# Designing a nanobody against SlyA

Our target is the transcriptional regulator SlyA from Bacillota.

Target sequence: MEEKVLIGFLIKQIHIAFETRCHKNLQRYNLTPSQMDVLLYLKKHEEDTLTQRDLETGLTLKNPTVTGLLNRLEEKGFITREQNLNDKRSKFIKMTDKSERVLEDAYLYIQELDAKMLNGISEEEQEQLFKHIYKILDNLK

Starting nanobody, numbered sequentially along the chain: QVQLQESGGGLVQAGGSLRLSCAASGSIRGIKNYGWYRQAPGKQREFVAISLKLSTRYAGSVKGRFTISRDNAKNTVYLQMNSLEPEDTAVYYCNVFLEFGLYWGQGTQVTVSA

A model of the two together, with the target as the first chain:
């Protein structure tokens, strides 16, 4: 008789292991996961001009939470706030070169971690794995 | 959805040069990171080069011989490969890492004969 773990619990275990490694890596840069989420959102929209309200909407977070995250990020040199010449009550949020370098290192780290997770799985097997995982996601919609 | 198309592969003698191109299309807003990887027969896919916003990096085995560059206006990344050696024979893939997605091209064959 073969014992099987329910797929949802297995996926949760994989997610926890992945996040644990990512969170440990963030400690090298003095960043919390929530602060990194802000930086990732800014990177996603770096061709846009974003304000704090845009972040509140995009991250689905309350104003005091976003204010605290931005203050900490600014104190640590990860962002700056620039005056909006058309509306002095609003400031644009920009990433610094320090943030860009951390995101570059994180990008490389994530690619290496992804390769490690897929080690020993052939390209053909990976195609089937991803196909099935996407089907599982679709079933939950 | 992002689509990547490699081109420029082919057969070349050892010591020769090739220039690979990878054009990105689709939902490509905000792509800042382009990479080149390769996979020789029977081996794992391995890193070759990456172009980041502030830096470039190369695998040790290609450093000094390969140069990554890009044209952001055309959403295209290039890999100039000089002083090619038979061990550079592989299928070459480009990729982009955009937000939470890793997107790969179909690959282009590079064959270096002795």
């Amino acid at each position: 008789m073969e014992e099987k773990v329910l797929i949802g619990f297995l996926i949760k275990q994989i997610h926890i292991a992945f996040e644990t490694r990512c969170h440990k890596n963030l400690q090298r840069y003095n960043l919390t996961p929530s602060q990194m989420d802000v930086l990732l959102y800014l990177k996603k929209h770096e061709e846009d001009t974003l304000t704090q309200r845009d972040l509140e909407t995009g991250l689905t977070l309350k104003n005091p939470t976003v204010t605290g995250l931005l203050n900490r990020l600014e104190e640590k040199g990860f962002i700056t706030r620039e005056q909006n010449l058309n509306d002095k009550r609003s400031k644009f949020i920009k990433m610094t070169d320090k943030s860009e370098r951390v995101l570059e290192d994180a990008y490389l780290y994530i690619q290496e971690l992804d390769a490690k997770m897929l080690n020993g799985i052939s390209e053909e097997e990976q195609e089937q794995l991803f196909k099935h995982i996407y089907k599982i996601l679709d079933n939950l919609k | 959805q992002v689509q990547l198309q490699e081109s420029g592969g082919g057969l070349v003698q050892a010591g020769g040069s090739l220039r690979l191109s990878c054009a990105a299309s689709g939902s490509i807003r905000g792509i800042k990171n382009y990479g080149w990887y390769r996979q020789a027969p029977g081996k794992q896919r391995e890193f070759v080069a990456i172009s980041l916003k502030l830096s470039t990096r190369y695998a040790g085995s290609v450093k000094g011989r390969f140069t990554i560059s890009r044209d952001n206006a055309k959403n295209t990344v290039y890999l100039q490969m000089n002083s090619l050696e038979p061990e550079d024979t592989a299928v070459y893939y480009c990729n982009v890492f955009l937000e939470f997605g890793l997107y790969w091209g179909q690959g282009t064959q590079v064959t270096v004969s002795a």

Every structure and effect we discuss is computed, with outcomes drawn from comparisons of predicted interfaces rather than from measurements.

## Serine in place of Leu54

Our first candidate puts serine in place of the nanobody's Leu54, and predicted affinity decreases sharply. In the starting design, our reference, this CDR2 leucine rests against the target's Asp97, Glu100, Arg101 and Glu104, and its backbone hydrogen-bonds to Glu104. With serine, no reliable binding arrangement emerges. Even charged residues have hydrocarbon stems, and serine is probably too small and polar to cover them. We keep leucine.

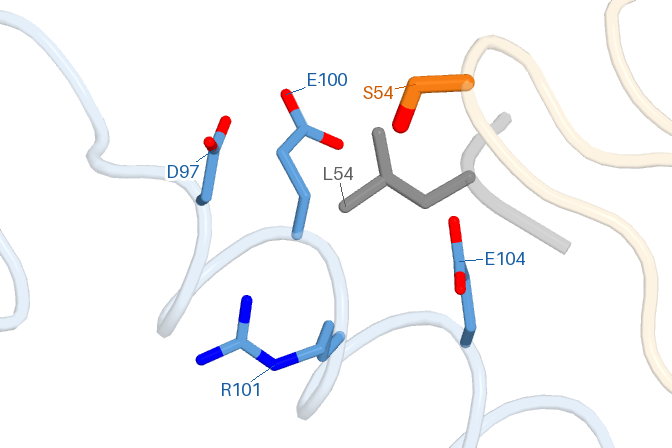
Serine in place of Leu54 near the target's Asp97, Glu100, Arg101 and Glu104, with the old side chain gray, the new one orange and target residues blue. The close-ups each come from a single predicted structure, whose polar contacts are dashed; the text follows the consensus of the predictions, so the two can differ.

## Histidine in place of Leu52, asparagine in place of Arg57

Next come histidine in place of Leu52 and asparagine in place of Arg57, together predicted to diminish binding greatly. Within CDR2, the leucine lies against the target's Glu104 and Tyr107, while the arginine touches Leu108 and forms a salt bridge with Asp105. The candidate's placement is uncertain. Losing a hydrophobic side chain or a charge pair could each matter, but we cannot separate them, and neither mutation stays.

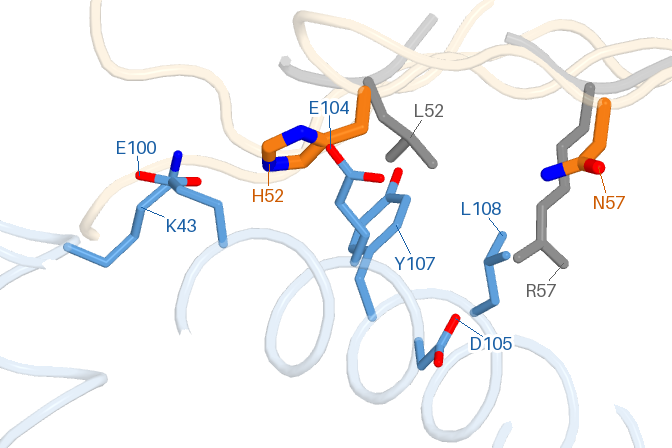
Histidine in place of Leu52 and asparagine in place of Arg57, overlaid on the earlier pose near the target's Glu104, Asp105, Tyr107 and Leu108.

## Isoleucine in place of Phe97

With isoleucine in place of Phe97 in CDR3, predicted affinity decreases. The phenylalanine sits against the target's Tyr107, whereas the isoleucine candidate cannot be positioned with confidence. A branched side chain may be a poor substitute for a flat ring here. The reference stands.

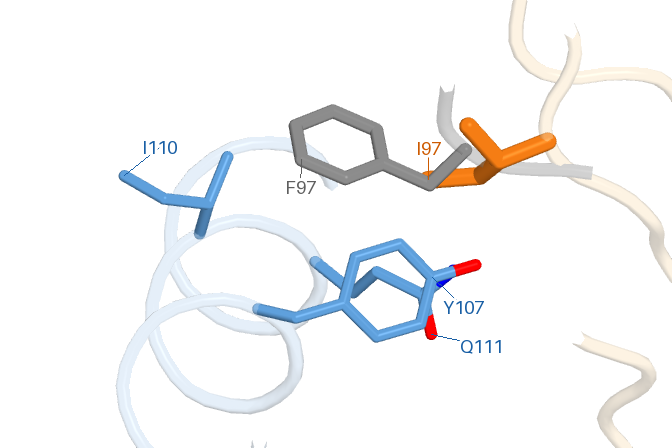
Isoleucine in place of Phe97, beside the target's Tyr107, Ile110 and Gln111.

## Glutamate in place of Lys32, serine in place of Asn33

Now take CDR1, where glutamate in place of Lys32 and serine in place of Asn33 are jointly predicted to boost binding. The lysine gives up its salt bridge to the target's Glu47 and its contacts with Lys43 and Glu46, and glutamate leans on Tyr107 instead. Position 33 trades contact with Tyr107 for a hydrogen bond to Gln111.

The neighbors shift too. The nanobody's Leu52 reaches the target's Leu108 and its Phe97 reaches Gln111, while its Tyr37 loses a hydrogen bond to Gln111, its Lys53 a salt bridge to Glu100, and its Leu54 a contact with Asp97. A better fit along the Tyr107 helix may outweigh those losses, though we cannot credit either mutation alone. This candidate becomes the reference.

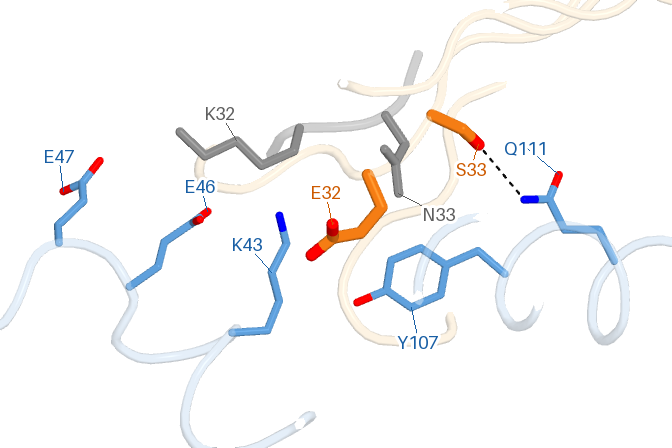
Glutamate in place of Lys32 and serine in place of Asn33, with the target's Lys43, Glu46, Glu47, Tyr107 and Gln111.

## Threonine in place of Ser55

Predicted affinity increases with threonine in place of Ser55. This CDR2 serine hydrogen-bonds to the target's Glu104. Threonine preserves that bond and adds a backbone hydrogen bond to the same residue, and the nanobody's Leu52 regains contact with Tyr107. The extra methyl group plausibly steadies the loop without sacrificing the hydroxyl. We carry threonine into the new reference.

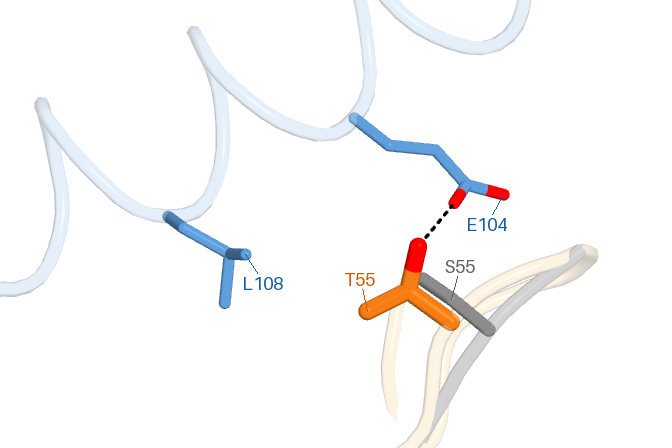
Threonine in place of Ser55, near the target's Glu104 and Leu108.

## Proline in place of Ser33

Back in CDR1, proline in place of Ser33 is predicted to diminish binding severely. Serine hydrogen-bonds to the target's Gln111, and with proline we get no trustworthy complex. Proline lacks both a hydroxyl and a backbone NH, so it may remove that bond and distort the loop as well. Serine stays.

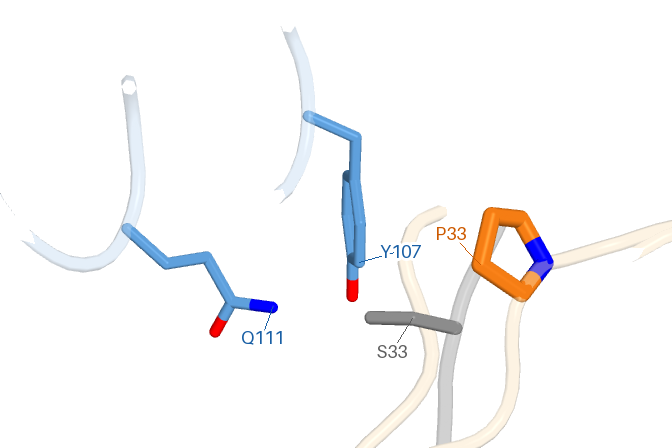
Proline in place of Ser33, beside the target's Tyr107 and Gln111.

## Lysine in place of Arg29

Lysine in place of Arg29 leaves predicted affinity essentially unchanged. In the reference, this CDR1 arginine forms a salt bridge with Glu47 in a target loop, which lysine only grazes. That suggests the bridge contributes little, as is common for charge pairs exposed to water. We retain arginine.

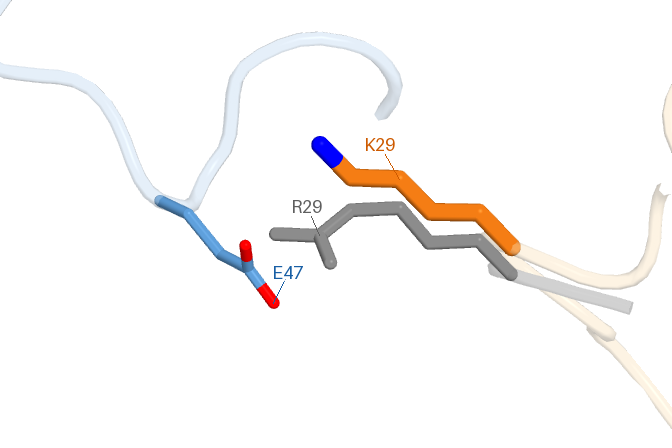
Lysine in place of Arg29, near the target's Glu47.

## Methionine in place of Phe97

When we put methionine in place of Phe97, predicted affinity decreases. The phenylalanine now contacts the target's Tyr107, Ile110 and Gln111, and methionine reaches them all. The nanobody even gains a salt bridge from Arg29 to the target's Asp48, and its Phe100 meets Ile110. So the contacts do not explain the loss; perhaps a flexible chain fits less snugly than a rigid ring. The mutation is dropped.

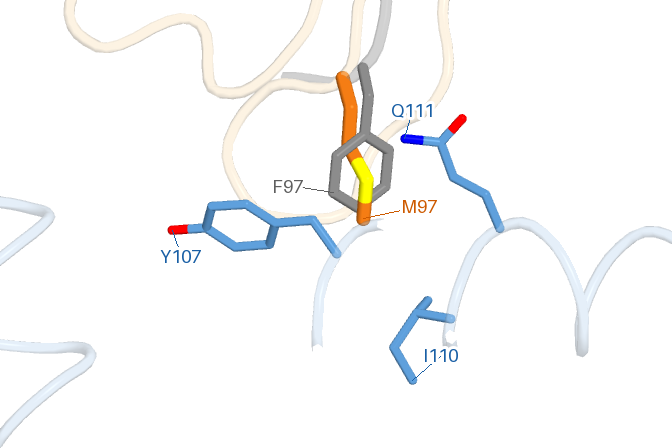
Methionine in place of Phe97, with the target's Tyr107, Ile110 and Gln111.

## Tryptophan in place of Phe97

Tryptophan in place of Phe97 brings a large decrease in predicted affinity. It touches the same target residues, Tyr107, Ile110 and Gln111, but the nanobody's Phe100 comes away from the target's Leu40. The larger ring may push CDR3 out of position, so being aromatic seems insufficient. We stay with phenylalanine.

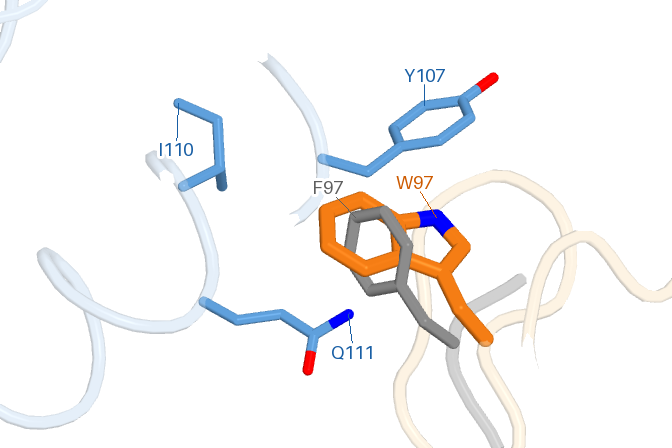
Tryptophan in place of Phe97, with the target's Tyr107, Ile110 and Gln111.

## Arginine in place of Leu52

Arginine in place of Leu52 is predicted to diminish binding greatly. The leucine nestles against the target's Glu104, Tyr107 and Leu108, while the arginine candidate finds no dependable arrangement. Despite the nearby glutamate, this patch probably calls for a nonpolar partner and makes burying a charge costly. The reference is unchanged.

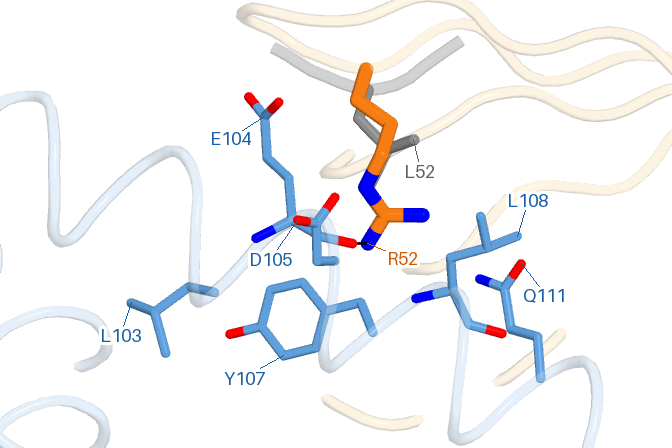
Arginine in place of Leu52, near the target's Glu104, Asp105, Tyr107 and Leu108.

## Leucine in place of Phe97

With leucine in place of Phe97, predicted affinity decreases steeply. Leucine still meets the target's Tyr107 and Gln111 but misses Ile110, and a new hydrogen bond from the nanobody's Glu32 to Tyr107 does not compensate. Alongside isoleucine, methionine and tryptophan, this suggests that shape matters here beyond hydrophobicity. Phenylalanine remains.

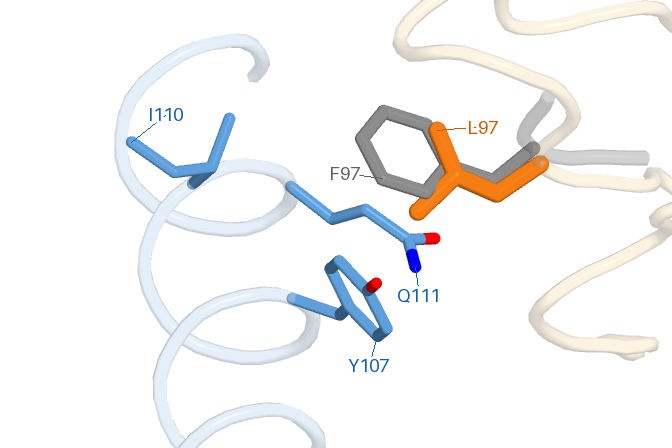
Leucine in place of Phe97, with the target's Tyr107, Ile110 and Gln111.

## Phenylalanine in place of Leu54

Predicted affinity holds about steady with phenylalanine in place of Leu54. The ring keeps leucine's contacts with the target's Arg101 and Glu104 but not Glu100, and the backbone hydrogen bond survives. The nanobody's Lys53 moves away from the target's like-charged Lys43 and swaps packing against Glu100 for a salt bridge, while its Leu52 loses Tyr107. Recalling serine, we can infer that position 54 needs hydrophobic bulk but is flexible about shape. We keep leucine.

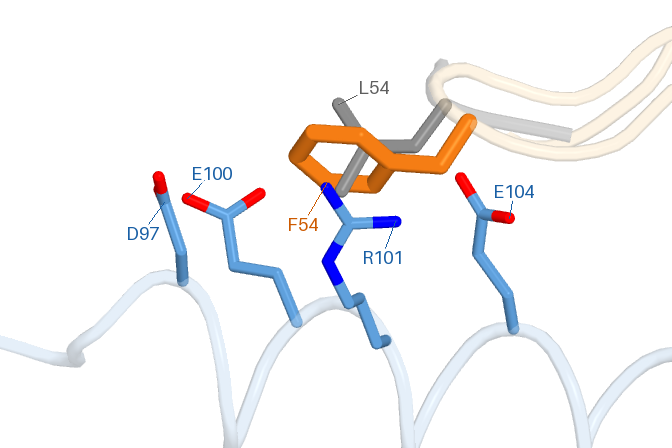
Phenylalanine in place of Leu54, with the target's Asp97, Glu100, Arg101 and Glu104.

## Tyrosine in place of Lys53

Tyrosine in place of Lys53 is predicted to diminish binding sharply. Though close to the target's Lys43, this CDR2 lysine forms a salt bridge with Glu46, lies along Glu100 and hydrogen-bonds through its backbone to Glu104. How the tyrosine candidate sits is unresolved. A bulky neutral ring probably suits these acidic surroundings less than a slender positive chain. Lysine stays.

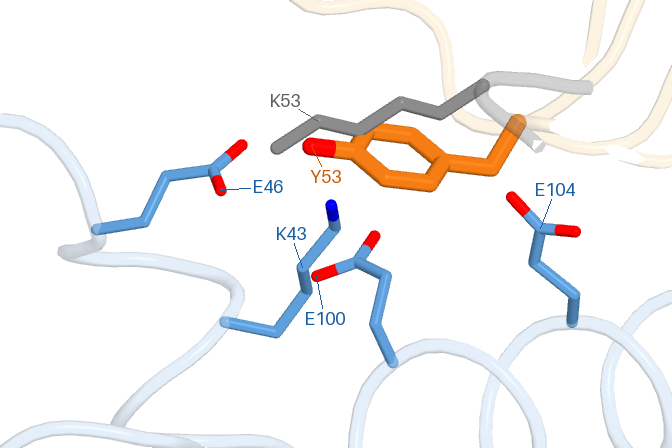
Tyrosine in place of Lys53, overlaid on the earlier pose near the target's Lys43, Glu46, Glu100 and Glu104.

## Tyrosine in place of Phe97, tryptophan in place of Phe100

This candidate has tyrosine in place of Phe97 and tryptophan in place of Phe100, and predicted affinity decreases. Tyrosine keeps the target's Tyr107 and Gln111 but loses Ile110, while tryptophan preserves the contact with Leu40. The nanobody's Arg57 gains a salt bridge to the target's Asp105, and its Arg29 loses the one to Glu47. The enlarged CDR3 rings may fit less well, but we cannot tell which is responsible. Neither is adopted.

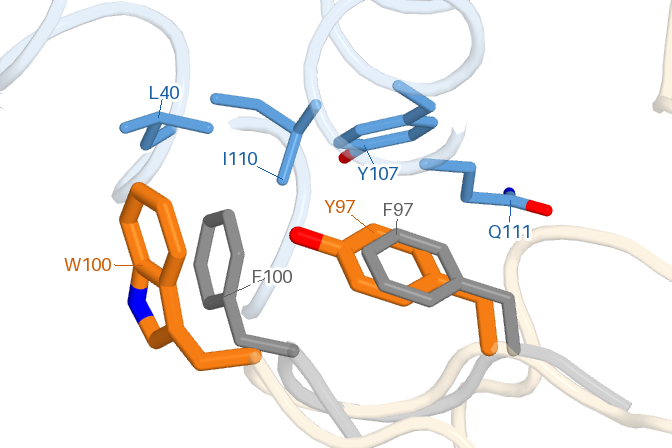
Tyrosine in place of Phe97 and tryptophan in place of Phe100, with the target's Leu40, Tyr107, Ile110 and Gln111.

## Phenylalanine in place of Leu52

Phenylalanine in place of Leu52 is predicted to boost binding. Like leucine, it contacts the target's Glu104, Tyr107 and Leu108, and its broader nonpolar face probably covers them more fully. The nanobody's Leu54 regains the target's Asp97, and its Lys53 moves away from Lys43. There are apparent costs: its Glu32 approaches the like-charged Glu46 and Glu100, its Phe97 loses Ile110, and its Phe100 loses Leu40. On balance, this candidate becomes the reference.

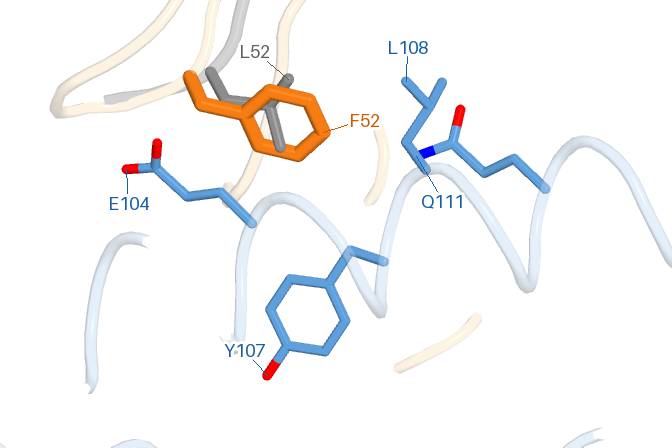
Phenylalanine in place of Leu52, with the target's Glu104, Tyr107, Leu108 and Gln111.

## What the predictions favor

Our best design carries Glu32, Ser33, Phe52 and Thr55. Its interface is confidently modelled, and its predicted affinity is far above that of the start.

Final nanobody: QVQLQESGGGLVQAGGSLRLSCAASGSIRGIESYGWYRQAPGKQREFVAISFKLTTRYAGSVKGRFTISRDNAKNTVYLQMNSLEPEDTAVYYCNVFLEFGLYWGQGTQVTVSA

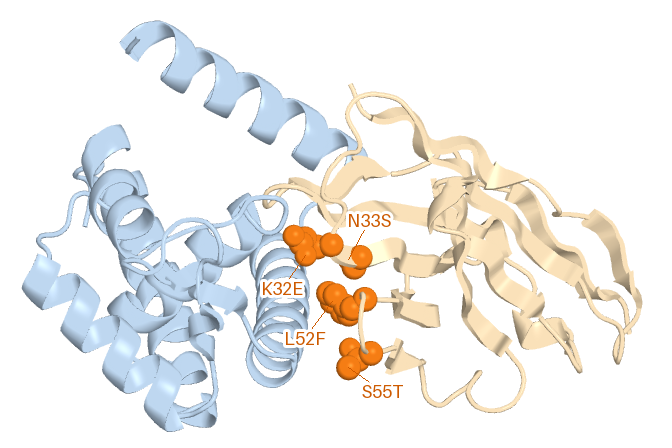
The final complex, with the target pale blue, the nanobody pale orange and side chains that differ from the start as orange spheres.

The predictions favor a binder that covers SlyA's helical face from Asp97 to Gln111, especially Glu104, Tyr107, Leu108 and Gln111. In CDR2, that means phenylalanine at 52, lysine at 53, a bulky hydrophobic residue at 54, and threonine at 55 to hydrogen-bond with the target's Glu104. In CDR3, phenylalanine at 97 outperforms every alternative tried against the target's Tyr107 and Gln111.

In CDR1, Glu32 and Ser33 are favored as a pair: in the final model, the glutamate touches the target's Tyr107 and forms a salt bridge with Lys43, while the serine hydrogen-bonds to Gln111. Position 29 accepts arginine or lysine.

The predictions argue against proline at 33, arginine at 52, histidine at 52 combined with asparagine at 57, tyrosine at 53, serine at 54, and either non-aromatic chains or tryptophan at 97. Acidic as this face is, it appears to reward well-fitted nonpolar side chains and well-placed hydrogen bonds more than additional salt bridges.